# Fitting a nanobody to a GCN5 family N-acetyltransferase

This site on a GCN5 family N-acetyltransferase from Actinomycetota poses a mixed chemical problem. A helix carrying both positive and negative charges lies beside strands and loops with aromatic and aliphatic side chains, and a binder has to accommodate both surfaces.

Target sequence: MFDSAVAWLTAQGRTGQWGSEPFSTDPARVARVEEWAAAGGMRIAEVDGEPAGCLVVGPAMPYVTPAPEPEVYVRVLVVDRRFPGRGIGAALLERARAEAAEQGISLVRVDCYAGDDGRLVKYYESQGFTRTEPFTVGEWPGQLLEMRL

Starting nanobody: QVQLVESGGGSVQAGGSLRLSCAASGSISSFFLVGWFRQAPGKEREGVAALVTSTRKTYYANSVKGRFTVSLDNAKNTVYLQMNSLKPEDTALYYCAALLFPGTYIPSGSEMDYWGQGTQVTVSA

Predicted structure:
Amino acid sequence: MFDSAVAWLTAQGRTGQWGSEPFSTDPARVARVEEWAAAGGMRIAEVDGEPAGCLVVGPAMPYVTPAPEPEVYVRVLVVDRRFPGRGIGAALLERARAEAAEQGISLVRVDCYAGDDGRLVKYYESQGFTRTEPFTVGEWPGQLLEMRL
Amino acid sequence: QVQLVESGGGSVQAGGSLRLSCAASGSISSFFLVGWFRQAPGKEREGVAALVTSTRKTYYANSVKGRFTVSLDNAKNTVYLQMNSLKPEDTALYYCAALLFPGTYIPSGSEMDYWGQGTQVTVSA
């Protein structure tokens, strides 16, 4: 189960624009996925028994302002491009909200890339998040967002 | 603005060795990960090797495992790719790339934050 979820995650980001691609293991993606798995808090959404999305919650990223209270921090949200329009991202974020509620936690935060005309920022806003502060890491523009329960 | 500069490419006969270097304008230890990628003519860019800077853990594509070694020298602020037992199919433009953080994103964004210009490796039969 863990190996199959890791294999599916390492295949993400190769984009489905070309239909099919040769199976290969991208070292950088494997390293990233192993960091997510090692951190714990990985949640897998499935469609018909196939992995379709992944949520990882855990400690906030070191480059964002520490929260003044307990939080659930969304470290990873990945949705398989084979399942567009299925609401998998929304379901995974609802899972994060539910986990916060179960722990008596009022704060859920996420950060994302702020470029591309704020497309990811707008996505999270559509899911009930409110932007809080922009930031940069080197030249990487980021936006921190939060949801209050 | 972070810049990555590769060096050490060249021509070598099959069975030979080359060592590529990747120098950064900023501190390499501030990245989560540094990776090596390559692109042969008419083919898609593929990952070759990666190193997590804090733990020094390394990862390799199956096609190069056992022949290539990635390493980090913090004192020289440089990541190396030692390429041994080179084969003609290793001929490609080799890129250094860096990722600042493991990241949080919806899939379809860039996988690496910074890319070098590339250095050519040519392996003759």

Numbering is sequential along each chain and follows no antibody scheme. All structures and binding effects here are computed, and only experiments could confirm them.

## Trial 1: K57→H

Problem: What does K57→H do in CDR2?

Solution: Predicted affinity decreases. K57 forms a salt bridge with target E34, which the shorter, mostly neutral histidine probably cannot maintain. The variant has no reliable pose to confirm this.

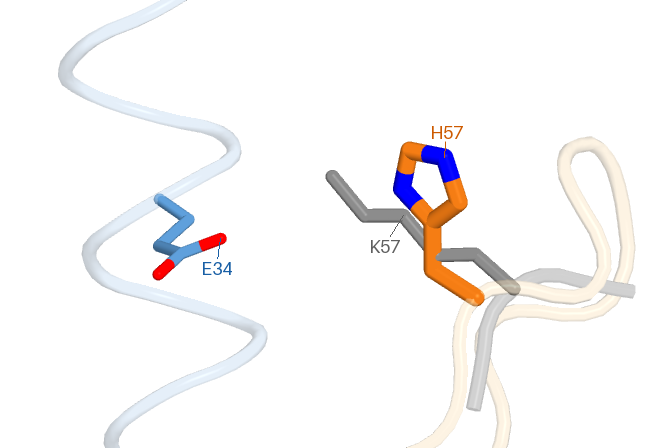
K57→H beside target E34, with the old side chain gray, the new one orange and target residues blue. The close-ups each come from a single predicted structure, whose polar contacts are dashed; the text counts only contacts that most of the models share.

## Trial 2: F32→V/F101→M/T104→Y

Problem: How does F32→V/F101→M/T104→Y fare across CDR1 and CDR3?

Solution: It scores below the current lead, still the starting design. F32 rests against target R32 and E35, F101 against target Y63 and V137, and T104 hydrogen-bonds to the backbone of target R75. Removing two rings may cost packing, but the new arrangement is uncertain.

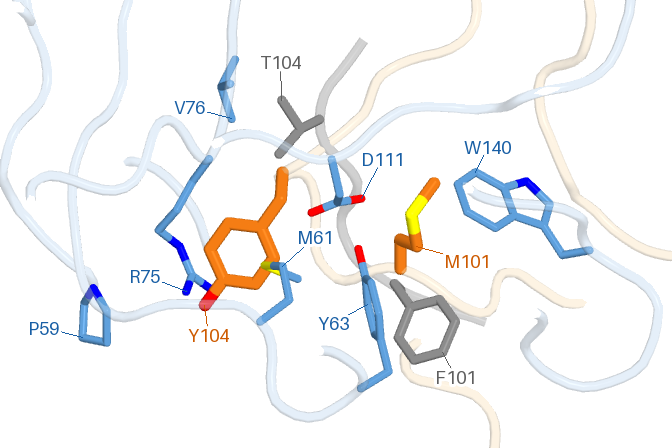
T104→Y/F101→M overlaid on the earlier pose, near target Y63, R75 and W140.

## Trial 3: L33→V/A50→S/Y105→R

Problem: What follows from L33→V/A50→S/Y105→R, one substitution per CDR?

Solution: Predicted affinity decreases. L33 and A50 meet A28 on the target helix, while Y105 grazes target R32, L77, V78 and L120. Added polarity may suit these mostly nonpolar neighbours poorly, though the variant cannot be placed with confidence.

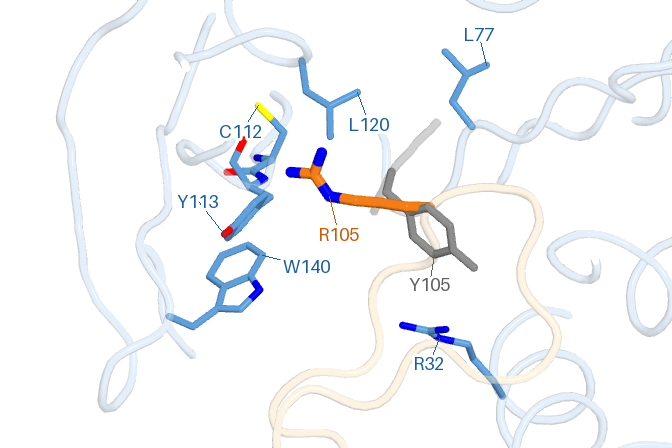
Y105→R overlaid on the earlier pose, near target R32, L77 and L120.

## Trial 4: S54→H/T104→W/I106→Y

Problem: How do the rings of S54→H/T104→W/I106→Y suit CDR2 and CDR3?

Solution: The variant scores about level with the current lead and is not kept. Position 54 makes no steady contact either way. W104 trades hydrogen bonds to target R75 for glancing contacts, Y106 brushes target L77, and binder F32 loses its packing against target R32. The added bulk seems to find no snug fit.

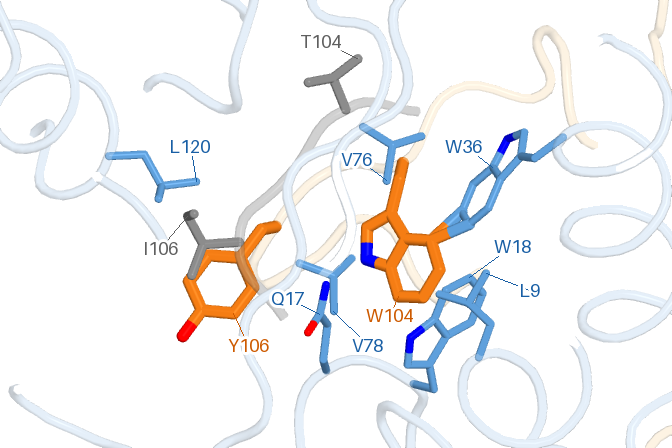
T104→W/I106→Y near target W18, W36, V76 and V78.

## Trial 5: I106→V/D113→G

Problem: What does trimming CDR3 side chains with I106→V/D113→G do?

Solution: Predicted affinity decreases. I106 has no steady partner and D113 only skims target W140. With no dependable pose for the variant, the contacts do not explain the loss.

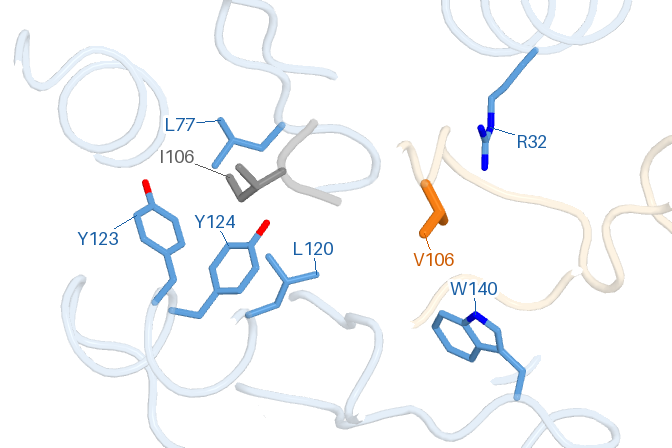
I106→V overlaid on the earlier pose, near target R32, L77 and W140.

## Trial 6: A50→D/G103→S

Problem: How do CDR2 and CDR3 take the polar pair A50→D/G103→S?

Solution: The pair scores below the current lead. A50 sits against target P27 and A28, and G103 lightly touches target W36, M61 and their neighbours. Burying aspartate's charge could be costly, although the variant's placement is unresolved.

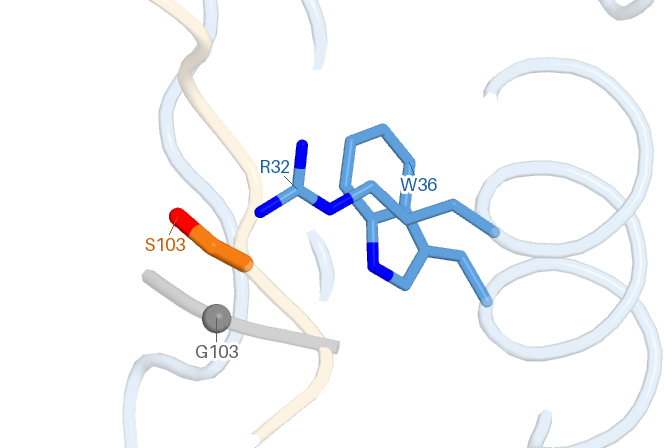
G103→S overlaid on the earlier pose, beside target R32 and W36.

## Trial 7: A50→V/G103→F/I106→F

Problem: What happens with the larger nonpolar side chains of A50→V/G103→F/I106→F?

Solution: Predicted affinity increases, and this becomes the current lead. V50 keeps target P27 and A28 as partners. In CDR3, F103 nestles against target W36, A39, M61, R75 and V76, where glycine made only light contact, and F106 gains target R32. Binder P107 also picks up target Y113, while F101 loses target V137. Filling the space at 103 plausibly helps, but no substitution is tested alone.

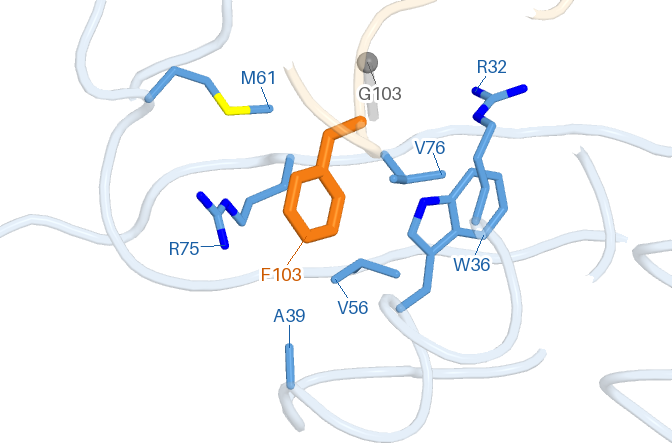
G103→F among target W36, A39, M61, R75 and V76.

## Trial 8: F32→P

Problem: How does CDR1 respond to F32→P?

Solution: Predicted affinity decreases sharply. F32 lies along target R32 and E35. Proline removes that aromatic surface and restricts the backbone, either of which might explain why no convincing pose emerges.

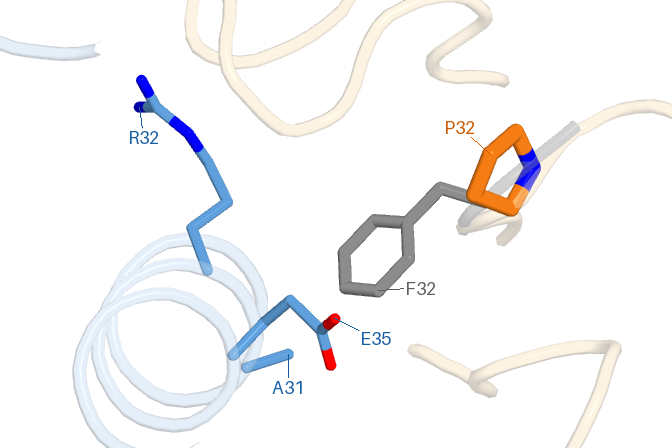
F32→P overlaid on the earlier pose, beside target A31, R32 and E35.

## Trial 9: Y59→R/P107→F

Problem: What is the effect of Y59→R/P107→F in CDR2 and CDR3?

Solution: It scores far below the current lead. Y59 spans target P27, V30, A31 and E34, hydrogen-bonding to the last, and P107 meets target Y113. The new contacts are uncertain, but losing tyrosine's flat face or proline's rigidity could be responsible.

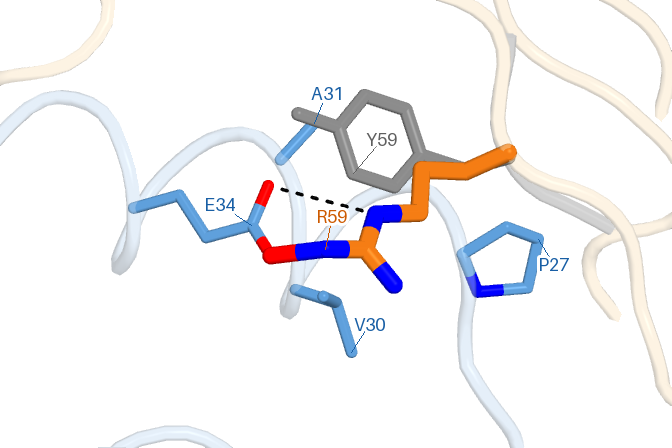
Y59→R near target P27, V30, A31 and E34.

## Trial 10: F32→M/P102→V

Problem: Where does F32→M/P102→V leave the design?

Solution: Predicted affinity decreases steeply. F32 covers part of the target helix, while P102 in CDR3 touches target E35 and hydrogen-bonds through its backbone to target R32 and W36. Valine may loosen that geometry and methionine may replace the ring poorly, though no trustworthy pose is available.

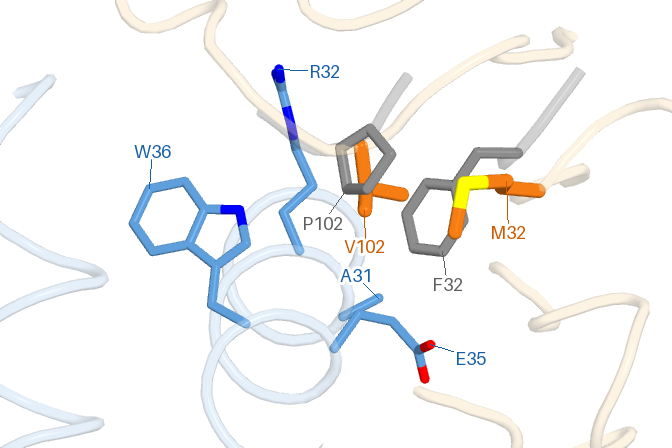
F32→M/P102→V near target R32, E35 and W36.

## Trial 11: F32→A/P102→V/E111→K

Problem: What about F32→A/P102→V/E111→K, which reverses a CDR3 charge?

Solution: This scores far below the current lead. E111 forms salt bridges with target R29 and R32, which would likely repel lysine. The helix contacts of F32 and P102 are also at stake, and the binding mode is unclear, so the blame cannot be divided.

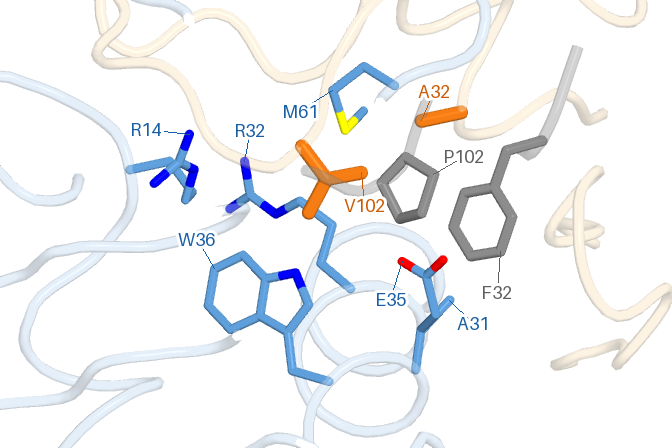
F32→A/P102→V near target A31, R32, E35 and W36.

## Trial 12: Y105→M/S108→D

Problem: How does Y105→M/S108→D play out in CDR3?

Solution: It scores above the current lead, and both substitutions carry forward. Y105 leans on target L120, whereas M105 reaches target W18, W36, V76 and V78 while keeping the backbone hydrogen bond to target W140. Flexible methionine may fit this hydrophobic cluster better. Position 108 has no steady contact before or after, though its new charge could contribute.

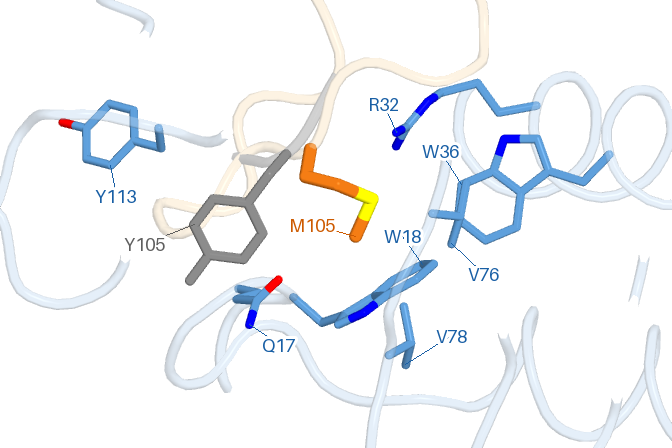
Y105→M among target W18, W36, V76 and V78.

## Trial 13: F32→Y/F103→N/F106→Y

Problem: What comes of replacing three phenylalanines through F32→Y/F103→N/F106→Y?

Solution: Predicted affinity decreases. Y32 gains a hydrogen bond to the backbone of target A31, but both tyrosines lose packing against target R32. N103 keeps target M61 and R75 while giving up W36, V56 and V76, and hydrogen bonds to target G138, E139 and W140 disappear elsewhere. Reduced hydrophobic contact at 103 is one plausible cause.

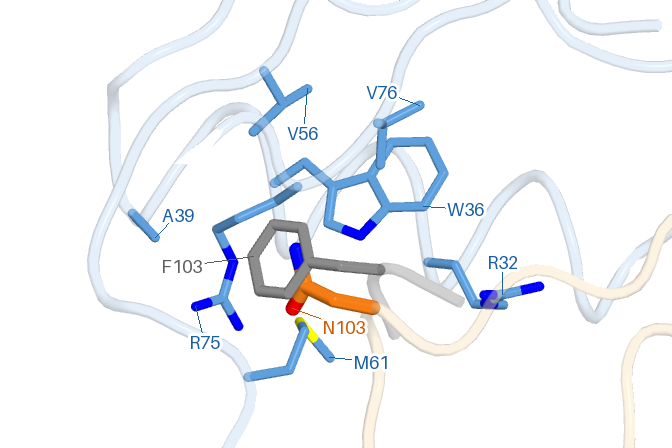
F103→N among target W36, V56, M61, R75 and V76.

## Trial 14: V50→N

Problem: What does V50→N alone do in CDR2?

Solution: Predicted affinity decreases greatly. V50 presses against target P27 and A28, whose side chains offer an amide no hydrogen-bond partner. The variant has no clear pose, but a nonpolar preference here also fits the serine and aspartate trials.

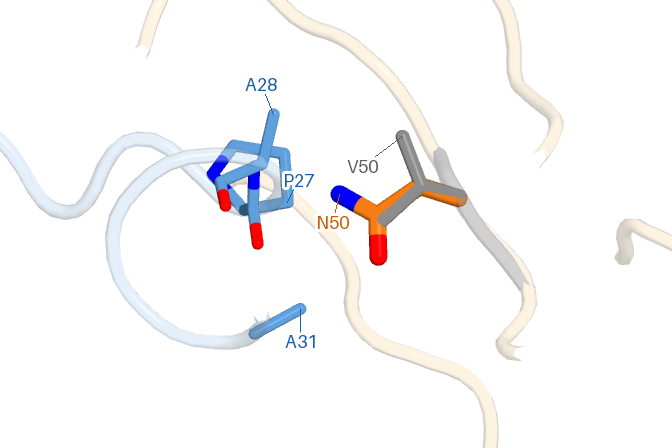
V50→N overlaid on the earlier pose, beside target P27, A28 and A31.

## Trial 15: F106→Y

Problem: How does F106→Y fare by itself in CDR3?

Solution: Predicted affinity increases, making this the current lead. The ring stays on target W140 and exchanges target R32 for Y113. Binder F101 and T104 gain packing against target V137, although hydrogen bonds to target Y63, G138 and E139 are lost. The loop may seat better overall, which suggests that the other substitutions caused the decrease in trial 13.

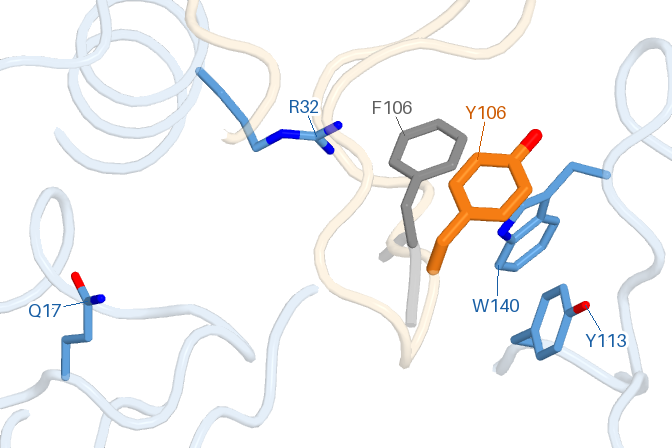
F106→Y near target R32, Y113 and W140.

## Trial 16: T104→G

Problem: What happens when T104→G removes a CDR3 side chain?

Solution: The variant scores far below the current lead. Glycine keeps the backbone hydrogen bond to target R32 and adds one to target R75, but loses threonine's packing against target Y63, V137 and W140. Neighbouring M105 also loses its hold on target W36 and W140. Lost packing and a looser loop probably outweigh the new bond.

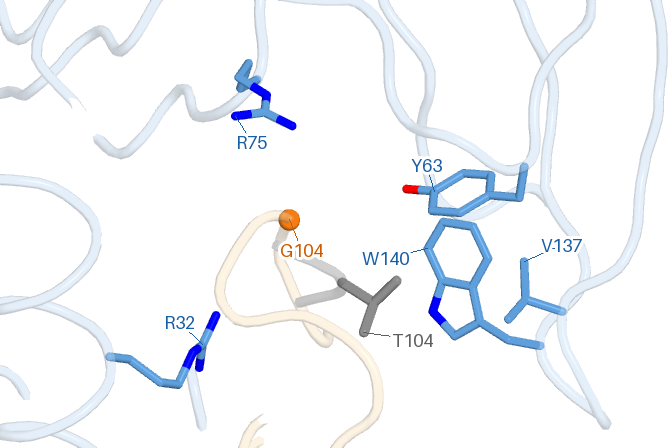
T104→G near target R32, Y63, R75, V137 and W140.

## Trial 17: F101→H/P107→S

Problem: How does CDR3 respond to F101→H/P107→S?

Solution: Predicted affinity decreases by a large margin. H101 retains target P62 and Y63 but loses V137, and S107 swaps packing against target Y113 for a hydrogen bond to target D116. Binder T104 and M105 shed contacts too, suggesting a disturbance along the loop.

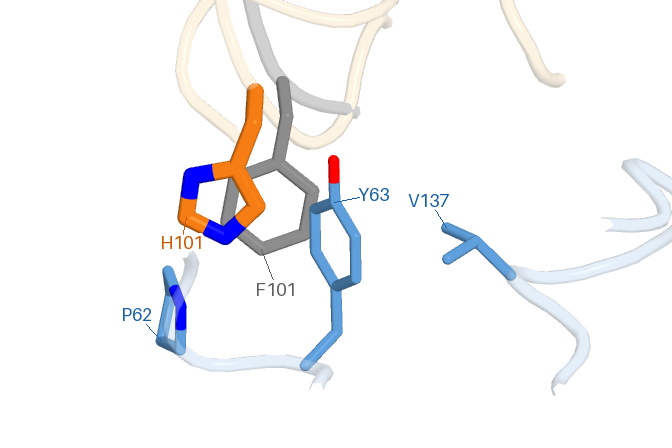
F101→H beside target P62, Y63 and V137.

## The final design

The best design comes from trial 15 and carries A50→V/G103→F/Y105→M/I106→Y/S108→D. It scores far above the start, and its interface is predicted with moderate confidence.

Final sequence: QVQLVESGGGSVQAGGSLRLSCAASGSISSFFLVGWFRQAPGKEREGVAVLVTSTRKTYYANSVKGRFTVSLDNAKNTVYLQMNSLKPEDTALYYCAALLFPFTMYPDGSEMDYWGQGTQVTVSA

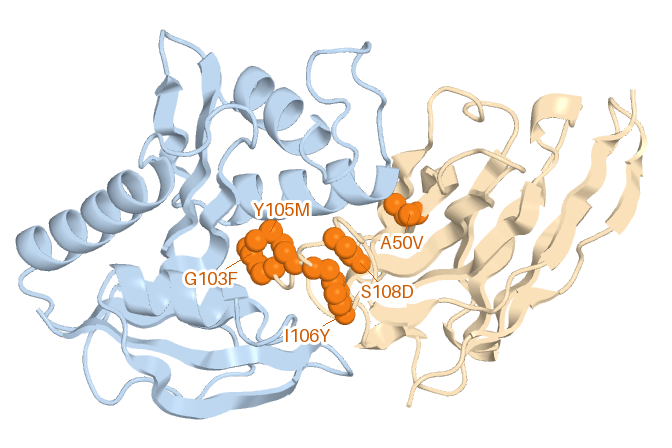
The final complex, with the target pale blue, the binder pale orange and side chains that differ from the start as orange spheres.

## What this target wants

Along the target helix, the predictions favor a compact nonpolar residue at binder position 50, aromatic rings at 32 and 59, and complementary charges: binder K57 for target E34, and binder E111 for target R29 and R32.

In CDR3, they favor hydrophobic F103 and M105 around target W36, F101 and T104 against target Y63 and V137, and Y106 against target Y113 and W140. Prolines at 102 and 107 may support this arrangement, though they are only changed alongside other residues.

The clearest things to avoid are proline at 32, a polar side chain at 50, histidine at 57 and glycine at 104. In these models, an extra hydrogen bond seldom makes up for lost packing.